Mutations in a minibinder against a bacterial acetyltransferase domain protein

The target was a bacterial maltose/galactoside acetyltransferase domain-containing protein.

Target sequence: MYGIGKGCFIQQCCTFFGRGGIAIGNEVFIGPKVNLITINHDVNPENSSATYGRPIVIEDKVWIGINSTILPGVKIGYGAIVGAGSVVTKDVPAMTIVAGNPARIIKRIFPNSVPTNNHLKKHFLKELSEV

Starting binder sequence: SRARALIDYIRKYGDEKASKPMKRLLNFLAKSIGLTRKEILKLLFSSEKAAIRFAKAILEIKKDSPDFYYSIESQFPEFFKHLEAAAQ

Backbone model:
């Protein structure tokens, strides 16, 4: 799955080594000088010319801070924030803030309101009425 | 079955001795479909069909309130893995 969604901002001087695949969702903000790296080399010196691709997946509403590097195969979950200057080596859970090299979770993001869900209740009652 | 796996998970971690955060999650999810936590547990433990309907109803939160869905999903990843599997 390779593409970019709607409403994204990608600032200048980013490097996308995308041969392993890059998927960017909707409303993603990518700060300047961000590197998305989808290719690694074999660590065995006898095979160092061999390359391996692993896709990067950036879910909706992610914010990647300036001068961060995302390594091959990483998924950045919905609404996550990558602090400036980070090196992301592992998947980032949805609605978390990570930072550092290697990046670690520094806090979780909670929305201010819990949904009042008249639509979910109506949908559930409709599902029950069809039994 | 995937529905049985969800039921087994809830039986193990969602009973009266569940952690406070798990109890709050289950209370919220039950209320969102018009039931109490005890009513949902009774229904889920009696029917795989009911477990599937519960899972599908909860996944509608994902469509309507994705920020909230993902904030609780990241706290309870195993629960939501079972839930999403059961809904398929």
């Amino acid at each position: 799955m390779y593409g970019i969604g709607k409403g994204c901002f990608i600032q200048q001087c980013c490097t996308f080594f995308g041969r392993g695949g890059i998927a960017i969702g909707n409303e993603v903000f990518i700060g300047p000088k961000v590197n998305l790296i989808t290719i690694n080399h074999d660590v065995n010196p006898e095979n160092s010319s061999a390359t391996y691709g692993r896709p990067i997946v950036i879910e909706d509403k992610v914010w990647i801070g300036i001068n961060s590097t995302i390594l091959p195969g990483v998924k950045i979950g919905y609404g996550a924030i990558v602090g400036a200057g980070s090196v992301v080596t592992k998947d980032v859970p949805a609605m978390t803030i990570v930072a550092g090299n290697p990046a670690r979770i520094i806090k979780r993001i909670f929305p201010n309101s819990v949904p009042t869900n008249n639509h979910l209740k109506k949908h559930f009652l409709k599902e029950l009425s069809e039994v | 079955s995937r529905a049985r796996a969800l039921i087994d998970y809830i039986r193990k971690y969602g009973d009266e001795k569940a952690s406070k955060p798990m109890k709050r999650l289950l209370n919220f999810l039950a209320k969102s479909i018009g039931l109490t936590r005890k009513e949902i547990l009774k229904l889920l433990f009696s029917s795989e069909k009911a477990a599937i309907r519960f899972a599908k109803a909860i996944l509608e939160i994902k469509k309507d309130s994705p920020d909230f869905y993902y904030s609780i999903e990241s706290q309870f990843p195993e629960f939501f893995k079972h839930l999403e599997a059961a809904a398929q």

All structures and binding changes described here were predicted by computation, and none was measured.

Candidate 1. The binder bearing P66Y was predicted to hold the target less well than the starting design. Neither proline nor tyrosine at this position in the binder's fifth helix gave a reliable bound structure, so no contact could explain the difference. The starting sequence remained the working design.

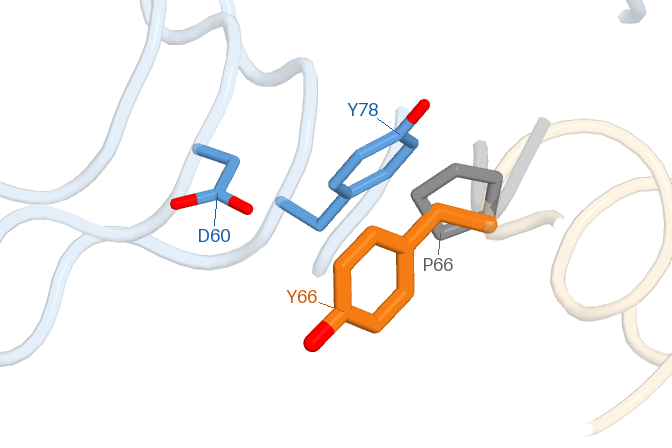
P66Y near target Asp60 and Tyr78, with the old binder laid onto the new pose, the old side chain gray, the new one orange and target residues blue. In every panel, a dashed line is a polar contact in that particular model; the text follows the consensus of the predictions, so the two can differ.

Candidate 2. The F28Q variant was a stronger predicted binder and became the working design. The binder could now be placed with confidence, with Gln28 of its second helix against target Val114. A flexible, polar side chain may have fitted better than an aromatic ring, though the phenylalanine had no dependable contacts for comparison.

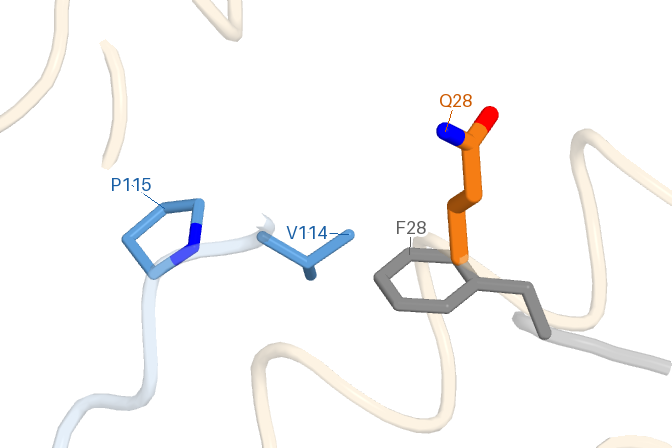
F28Q beside target Val114 and Pro115.

Candidate 3. With L35Y+L43W+A50L, the binder was expected to bind far less avidly. Binder Leu35, in a loop, had rested on target Phe124 and Leu125, and Leu43, in the third helix, on target Phe124, Glu127 and Leu128. Binder Ala50 had only grazed Glu127. The variant had no convincing placement. Larger side chains probably crowded this target helix, but no single mutation could be blamed.

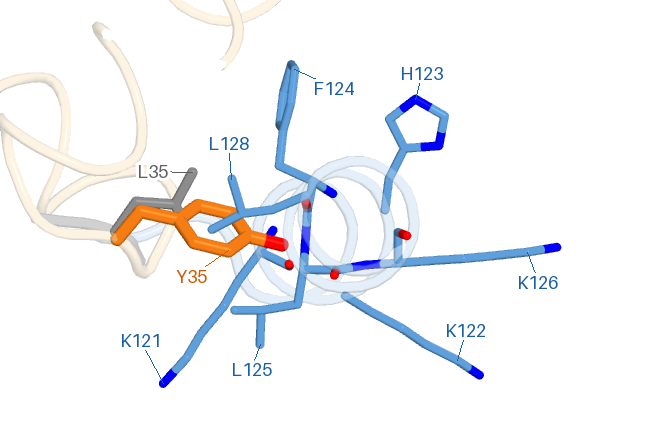
L35Y overlaid on the earlier pose, near target Phe124, Leu125 and Leu128.

Candidate 4. In this binder, Y70F reduced computed binding. Tyr70, in the binder's fifth helix, had lain against target Tyr78 and Ala94, and without its hydroxyl the bound arrangement became uncertain. No hydrogen bond to the target had been assigned to that group, so the contacts left the loss unexplained.

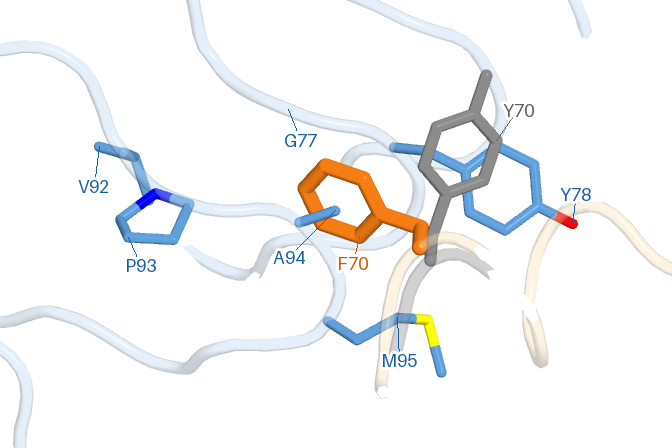
Y70F overlaid on the earlier pose, near target Tyr78 and Ala94.

Candidate 5. The S32L+L43Y change was about neutral for predicted binding and was not kept. Binder Ser32 had shared a backbone hydrogen bond with target Asn117, whereas Leu32 leaned on target Pro115. Binder Tyr43 still met target Leu128 but exchanged Phe124 and Glu127 for Val131, and neighbouring residues lost some packing. The new contacts may have offset those given up.

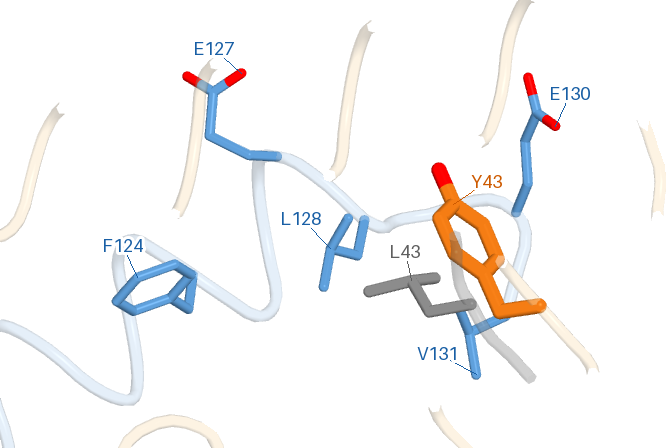
L43Y among target Phe124, Glu127, Leu128 and Val131.

Candidate 6. The binder bearing K42I+S46V+S74R was predicted to grip the target far worse than the working design. Binder Lys42 had touched target Leu128 and Val131, and binder Ser46 had also met Val131. Ser74, in the fifth helix, had nestled against target Pro93 and Ala94, hydrogen bonding to the Ala94 backbone and to Arg108. No trustworthy complex remained, and the effects of the three mutations could not be separated.

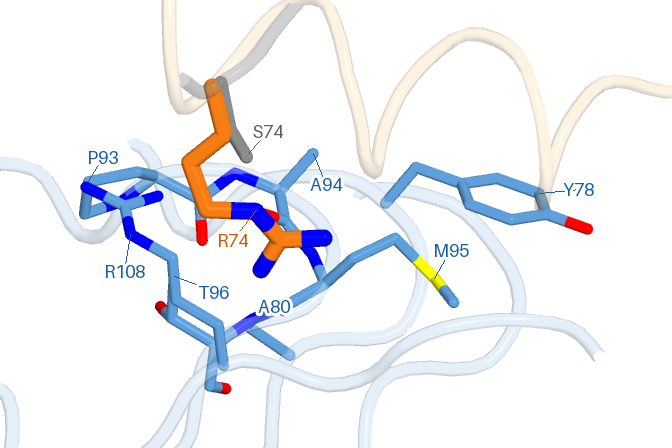
S74R overlaid on the earlier pose, near target Pro93, Ala94 and Arg108.

Candidate 7. The K31I variant differed little from the working design in modelled binding and was set aside. Both side chains reached from the second helix to target Val114, suggesting that this contact needed only hydrocarbon, which lysine also supplies. Binder Leu35 lost touch with target Leu125 at no evident cost.

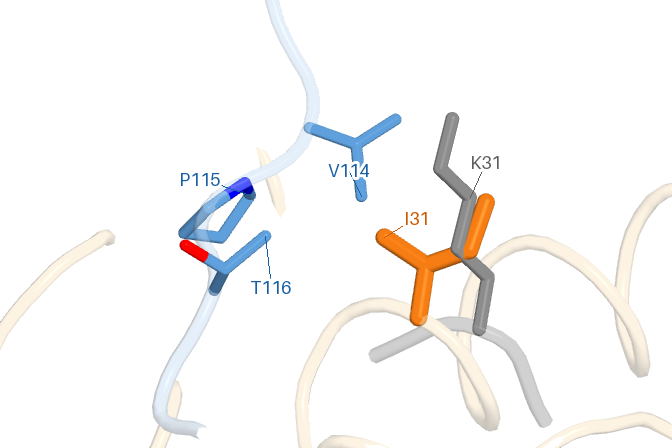
K31I beside target Val114, Pro115 and Thr116.

Candidate 8. With S46R, the binder was expected to bind much as before. In the third helix, serine's contact with target Val131 gave way to a salt bridge from arginine to target Glu130 and a hydrogen bond to the Glu127 backbone. Such bonds compete with water, which may explain why they added nothing. Serine was retained.

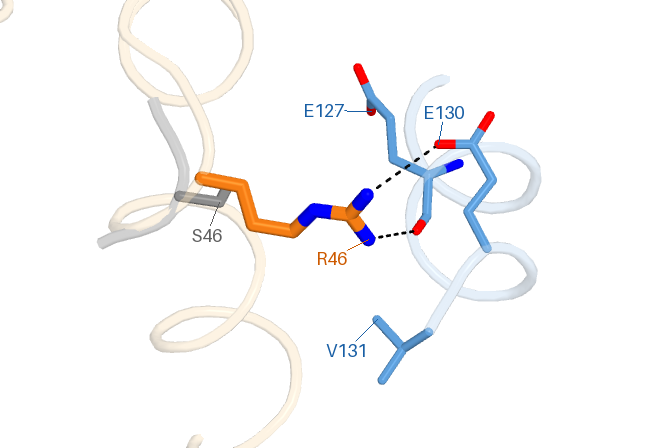
S46R beside target Glu127, Glu130 and Val131.

Candidate 9. Together, S32A+I61L+S71A boosted predicted binding, and all three entered the working design. Binder Ala32 kept the backbone bond to target Asn117, while Ala71 stayed on target Met95 and exchanged Pro111 for Phe110. Binder Ile61 had brushed target Pro115, but Leu61 found no lasting partner. New hydrogen bonds joined the binder's Lys31 backbone, Ile33 backbone and Asp64 to target Thr116, Lys121 and Asn117, respectively, although binder Phe68 left Pro115. The gain may have come from better seating along this stretch and could be credited only to the set.

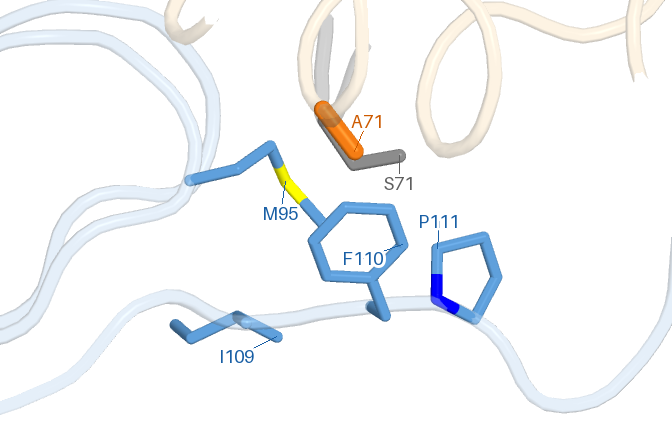
S71A beside target Met95, Phe110 and Pro111.

Candidate 10. The K42I+F68R change hurt computed binding. Binder Ile42 kept target Leu128 but lost Val131, while Arg68 met target Val114 as phenylalanine had. Binder Phe54 gained contact with target Phe124, but the backbone bond from binder Ile33 to target Lys121 disappeared. The lost contacts, or a charge placed beside nonpolar valine, may have been responsible.

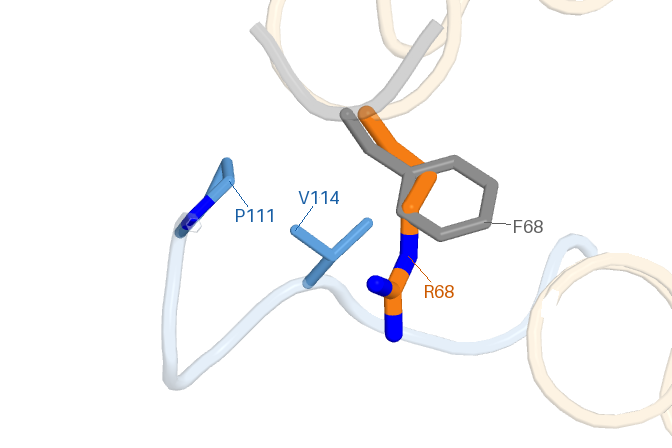
F68R beside target Pro111 and Val114.

Candidate 11. The binder bearing S74L was predicted to adhere far more weakly than the working design. Serine had sat against target Ala94 and hydrogen bonded to its backbone, whereas the leucine variant could not be placed reliably. A bulkier side chain without a hydroxyl probably could neither fit this spot nor replace the bond.

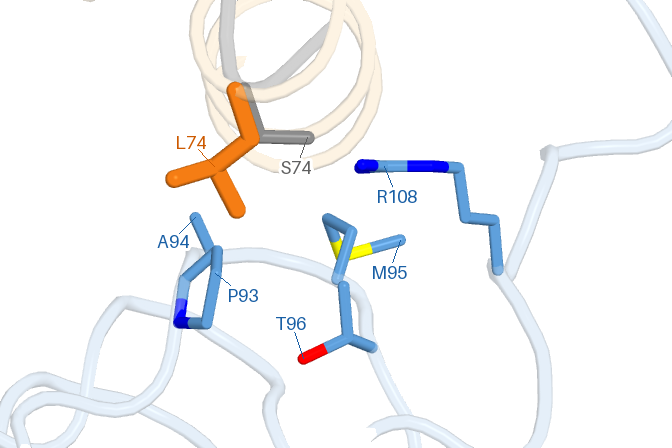
S74L overlaid on the earlier pose, near target Pro93, Ala94 and Arg108.

Candidate 12. The A71Y variant roughly matched the working design in predicted binding and was not adopted. Tyrosine kept alanine's contacts with target Met95 and Phe110 and added Arg108, Ile109 and Pro111. However, binder Asp64 lost its hydrogen bond to target Asn117, and binder Asp67 its salt bridge to target Lys61. Wider packing apparently came at the price of polar contacts.

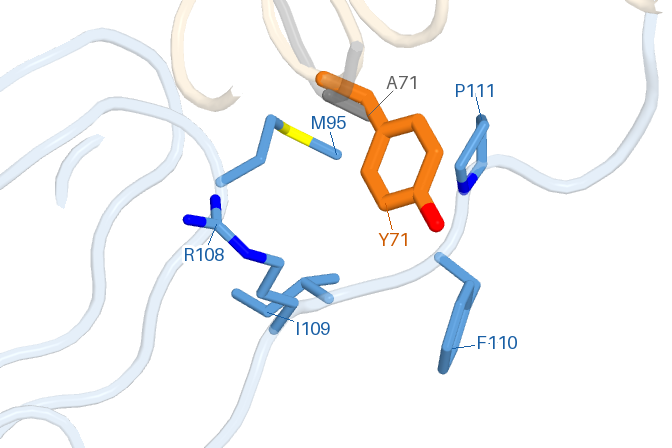
A71Y among target Met95, Arg108, Ile109, Phe110 and Pro111.

Candidate 13. With A57G, the binder was expected to bind far more avidly, and this became the working design. Ala57, in the fourth helix, had pressed on target Leu120 and Phe124. Glycine only skimmed them, but binder Leu61 now reached Leu120. Although glycine usually destabilizes a helix, removing the methyl group may have let the two helices settle together more comfortably.

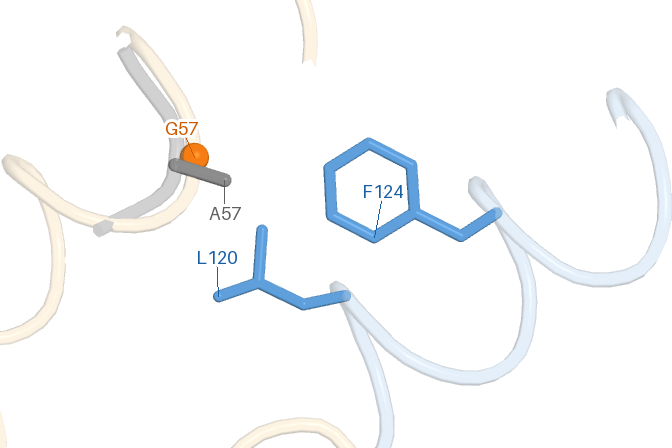
A57G facing target Leu120 and Phe124.

Candidate 14. In this binder, I52T+S65N improved modelled binding, and both mutations were carried forward. Position 52, in the fourth helix, had no persistent target contact before or after. In the following loop, Ser65 had lightly touched target Val114, and Asn65 grazed Pro115 as well. Binder Ser74 lost a hydrogen bond to target Arg108. These differences did not account for the gain.

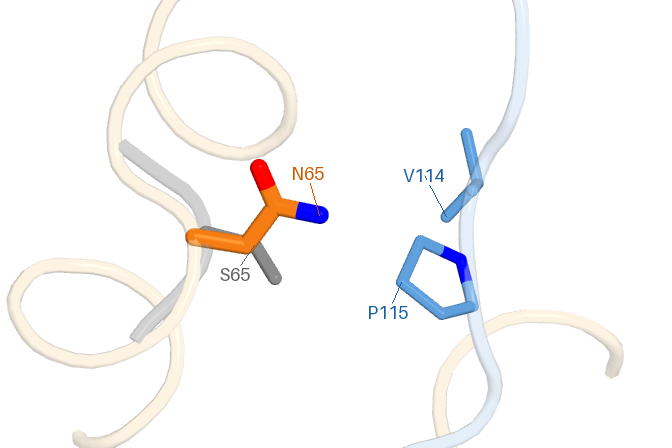
S65N beside target Val114 and Pro115.

Candidate 15. The F54V+A71R change severely hurt predicted binding. Binder Phe54 had packed against target Phe124, and binder Ala71 against target Met95 and Phe110, but the variant had no well-defined bound position. Loss of the aromatic contact, a charge on a nonpolar patch, or both could have been the cause. Bulk at position 71 seemed a less likely reason, since tyrosine had been tolerated.

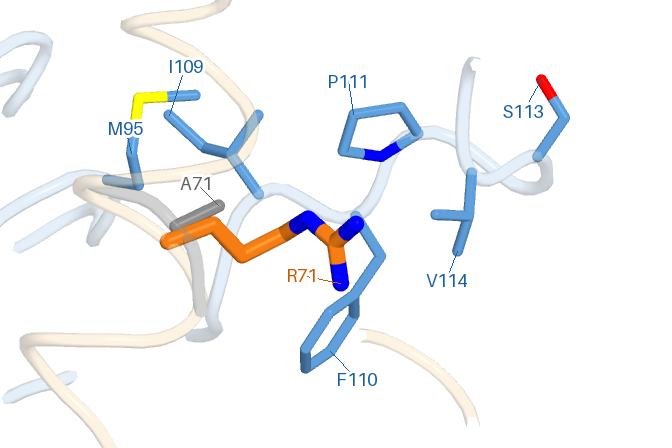
A71R near target Met95, Phe110 and Pro111.

Candidate 16. The binder bearing L61Q was computed to hold the target far less well than the working design. Leucine had lain against target Asn117 and Leu120. Glutamine still touched Leu120 and hydrogen bonded to Asn117, but the binder shifted. Despite new packing elsewhere, its Gln28 left target Phe110, and its Lys31 and Asp64 lost their bonds to target Thr116 and Asn117. The polar side chain appeared to gain its bond by unsettling the surrounding network.

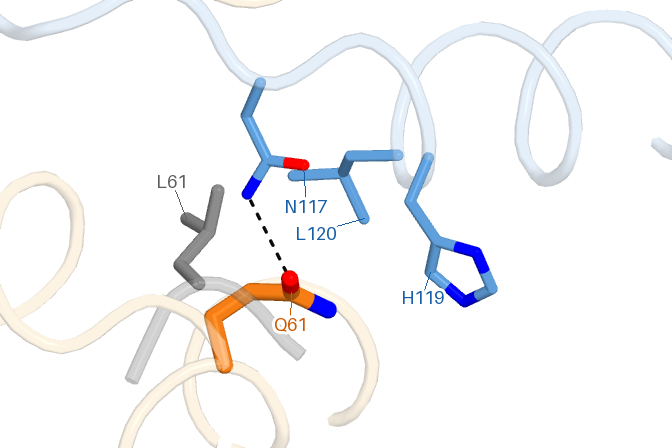
L61Q beside target Asn117, His119 and Leu120.

Candidate 17. The S74W variant was a far weaker predicted binder than the working design. Tryptophan spread over target Pro93, Thr96, Ile105 and Arg108 but gave up serine's packing and hydrogen bond at target Ala94. As with leucine, added nonpolar surface seemed a poor substitute for a small, well-placed hydroxyl.

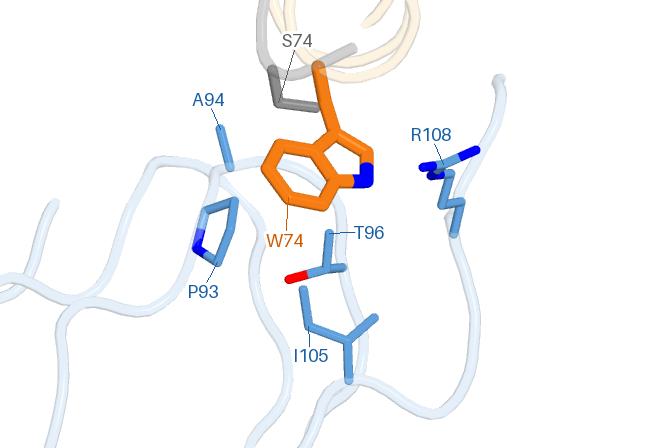
S74W among target Pro93, Ala94, Thr96, Ile105 and Arg108.

The best design overall was candidate 14, which carried F28Q+S32A+I52T+A57G+I61L+S65N+S71A. It had a confidently modelled interface and was predicted to bind far better than the starting design.

Final binder sequence: SRARALIDYIRKYGDEKASKPMKRLLNQLAKAIGLTRKEILKLLFSSEKAATRFAKGILELKKDNPDFYYAIESQFPEFFKHLEAAAQ

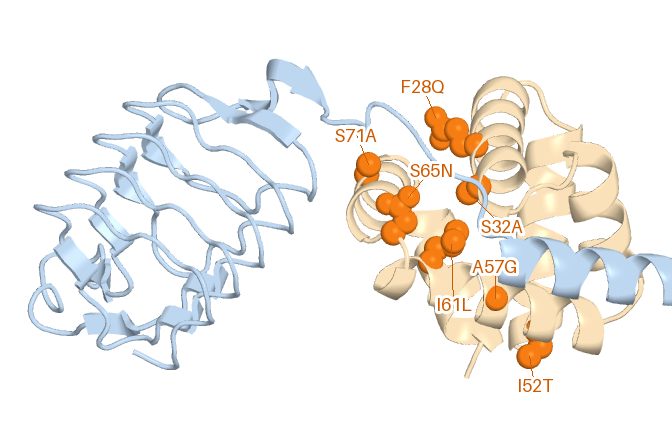
The final complex, with the target pale blue, the binder pale orange and side chains that differ from the start as orange spheres.

Against this target, the predictions favored a hydrophobic face of binder Ile33, Leu35, Leu43, Phe54 and Leu61 on the target helix bearing Leu120, Phe124, Leu125 and Leu128, edged by a salt bridge from binder Arg53 to target Glu127. Single mutations supported glycine over alanine at position 57 and leucine over glutamine at 61. Along the preceding target loop, the preferred design set Gln28 against target Phe110 and used Asp64 and the backbone at positions 31 and 32 to hydrogen bond with target Thr116 and Asn117.

In the binder's fifth helix, the predictions favored a small hydrogen-bonding serine at 74 facing target Ala94, and tyrosine over phenylalanine at 70 beside target Tyr78. Binder Asp67 paired with target Lys61, and position 71 accepted alanine or tyrosine against target Met95 and Phe110. The clearest things to avoid were bulk at 74 and a polar glutamine at 61. Enlarging positions 35, 43 and 50, shrinking 54, or placing isoleucine at 42 or arginine at 68 or 71 also fared poorly, though each was tried only alongside other mutations. Extra contacts generally brought no predicted benefit when they displaced existing hydrogen bonds.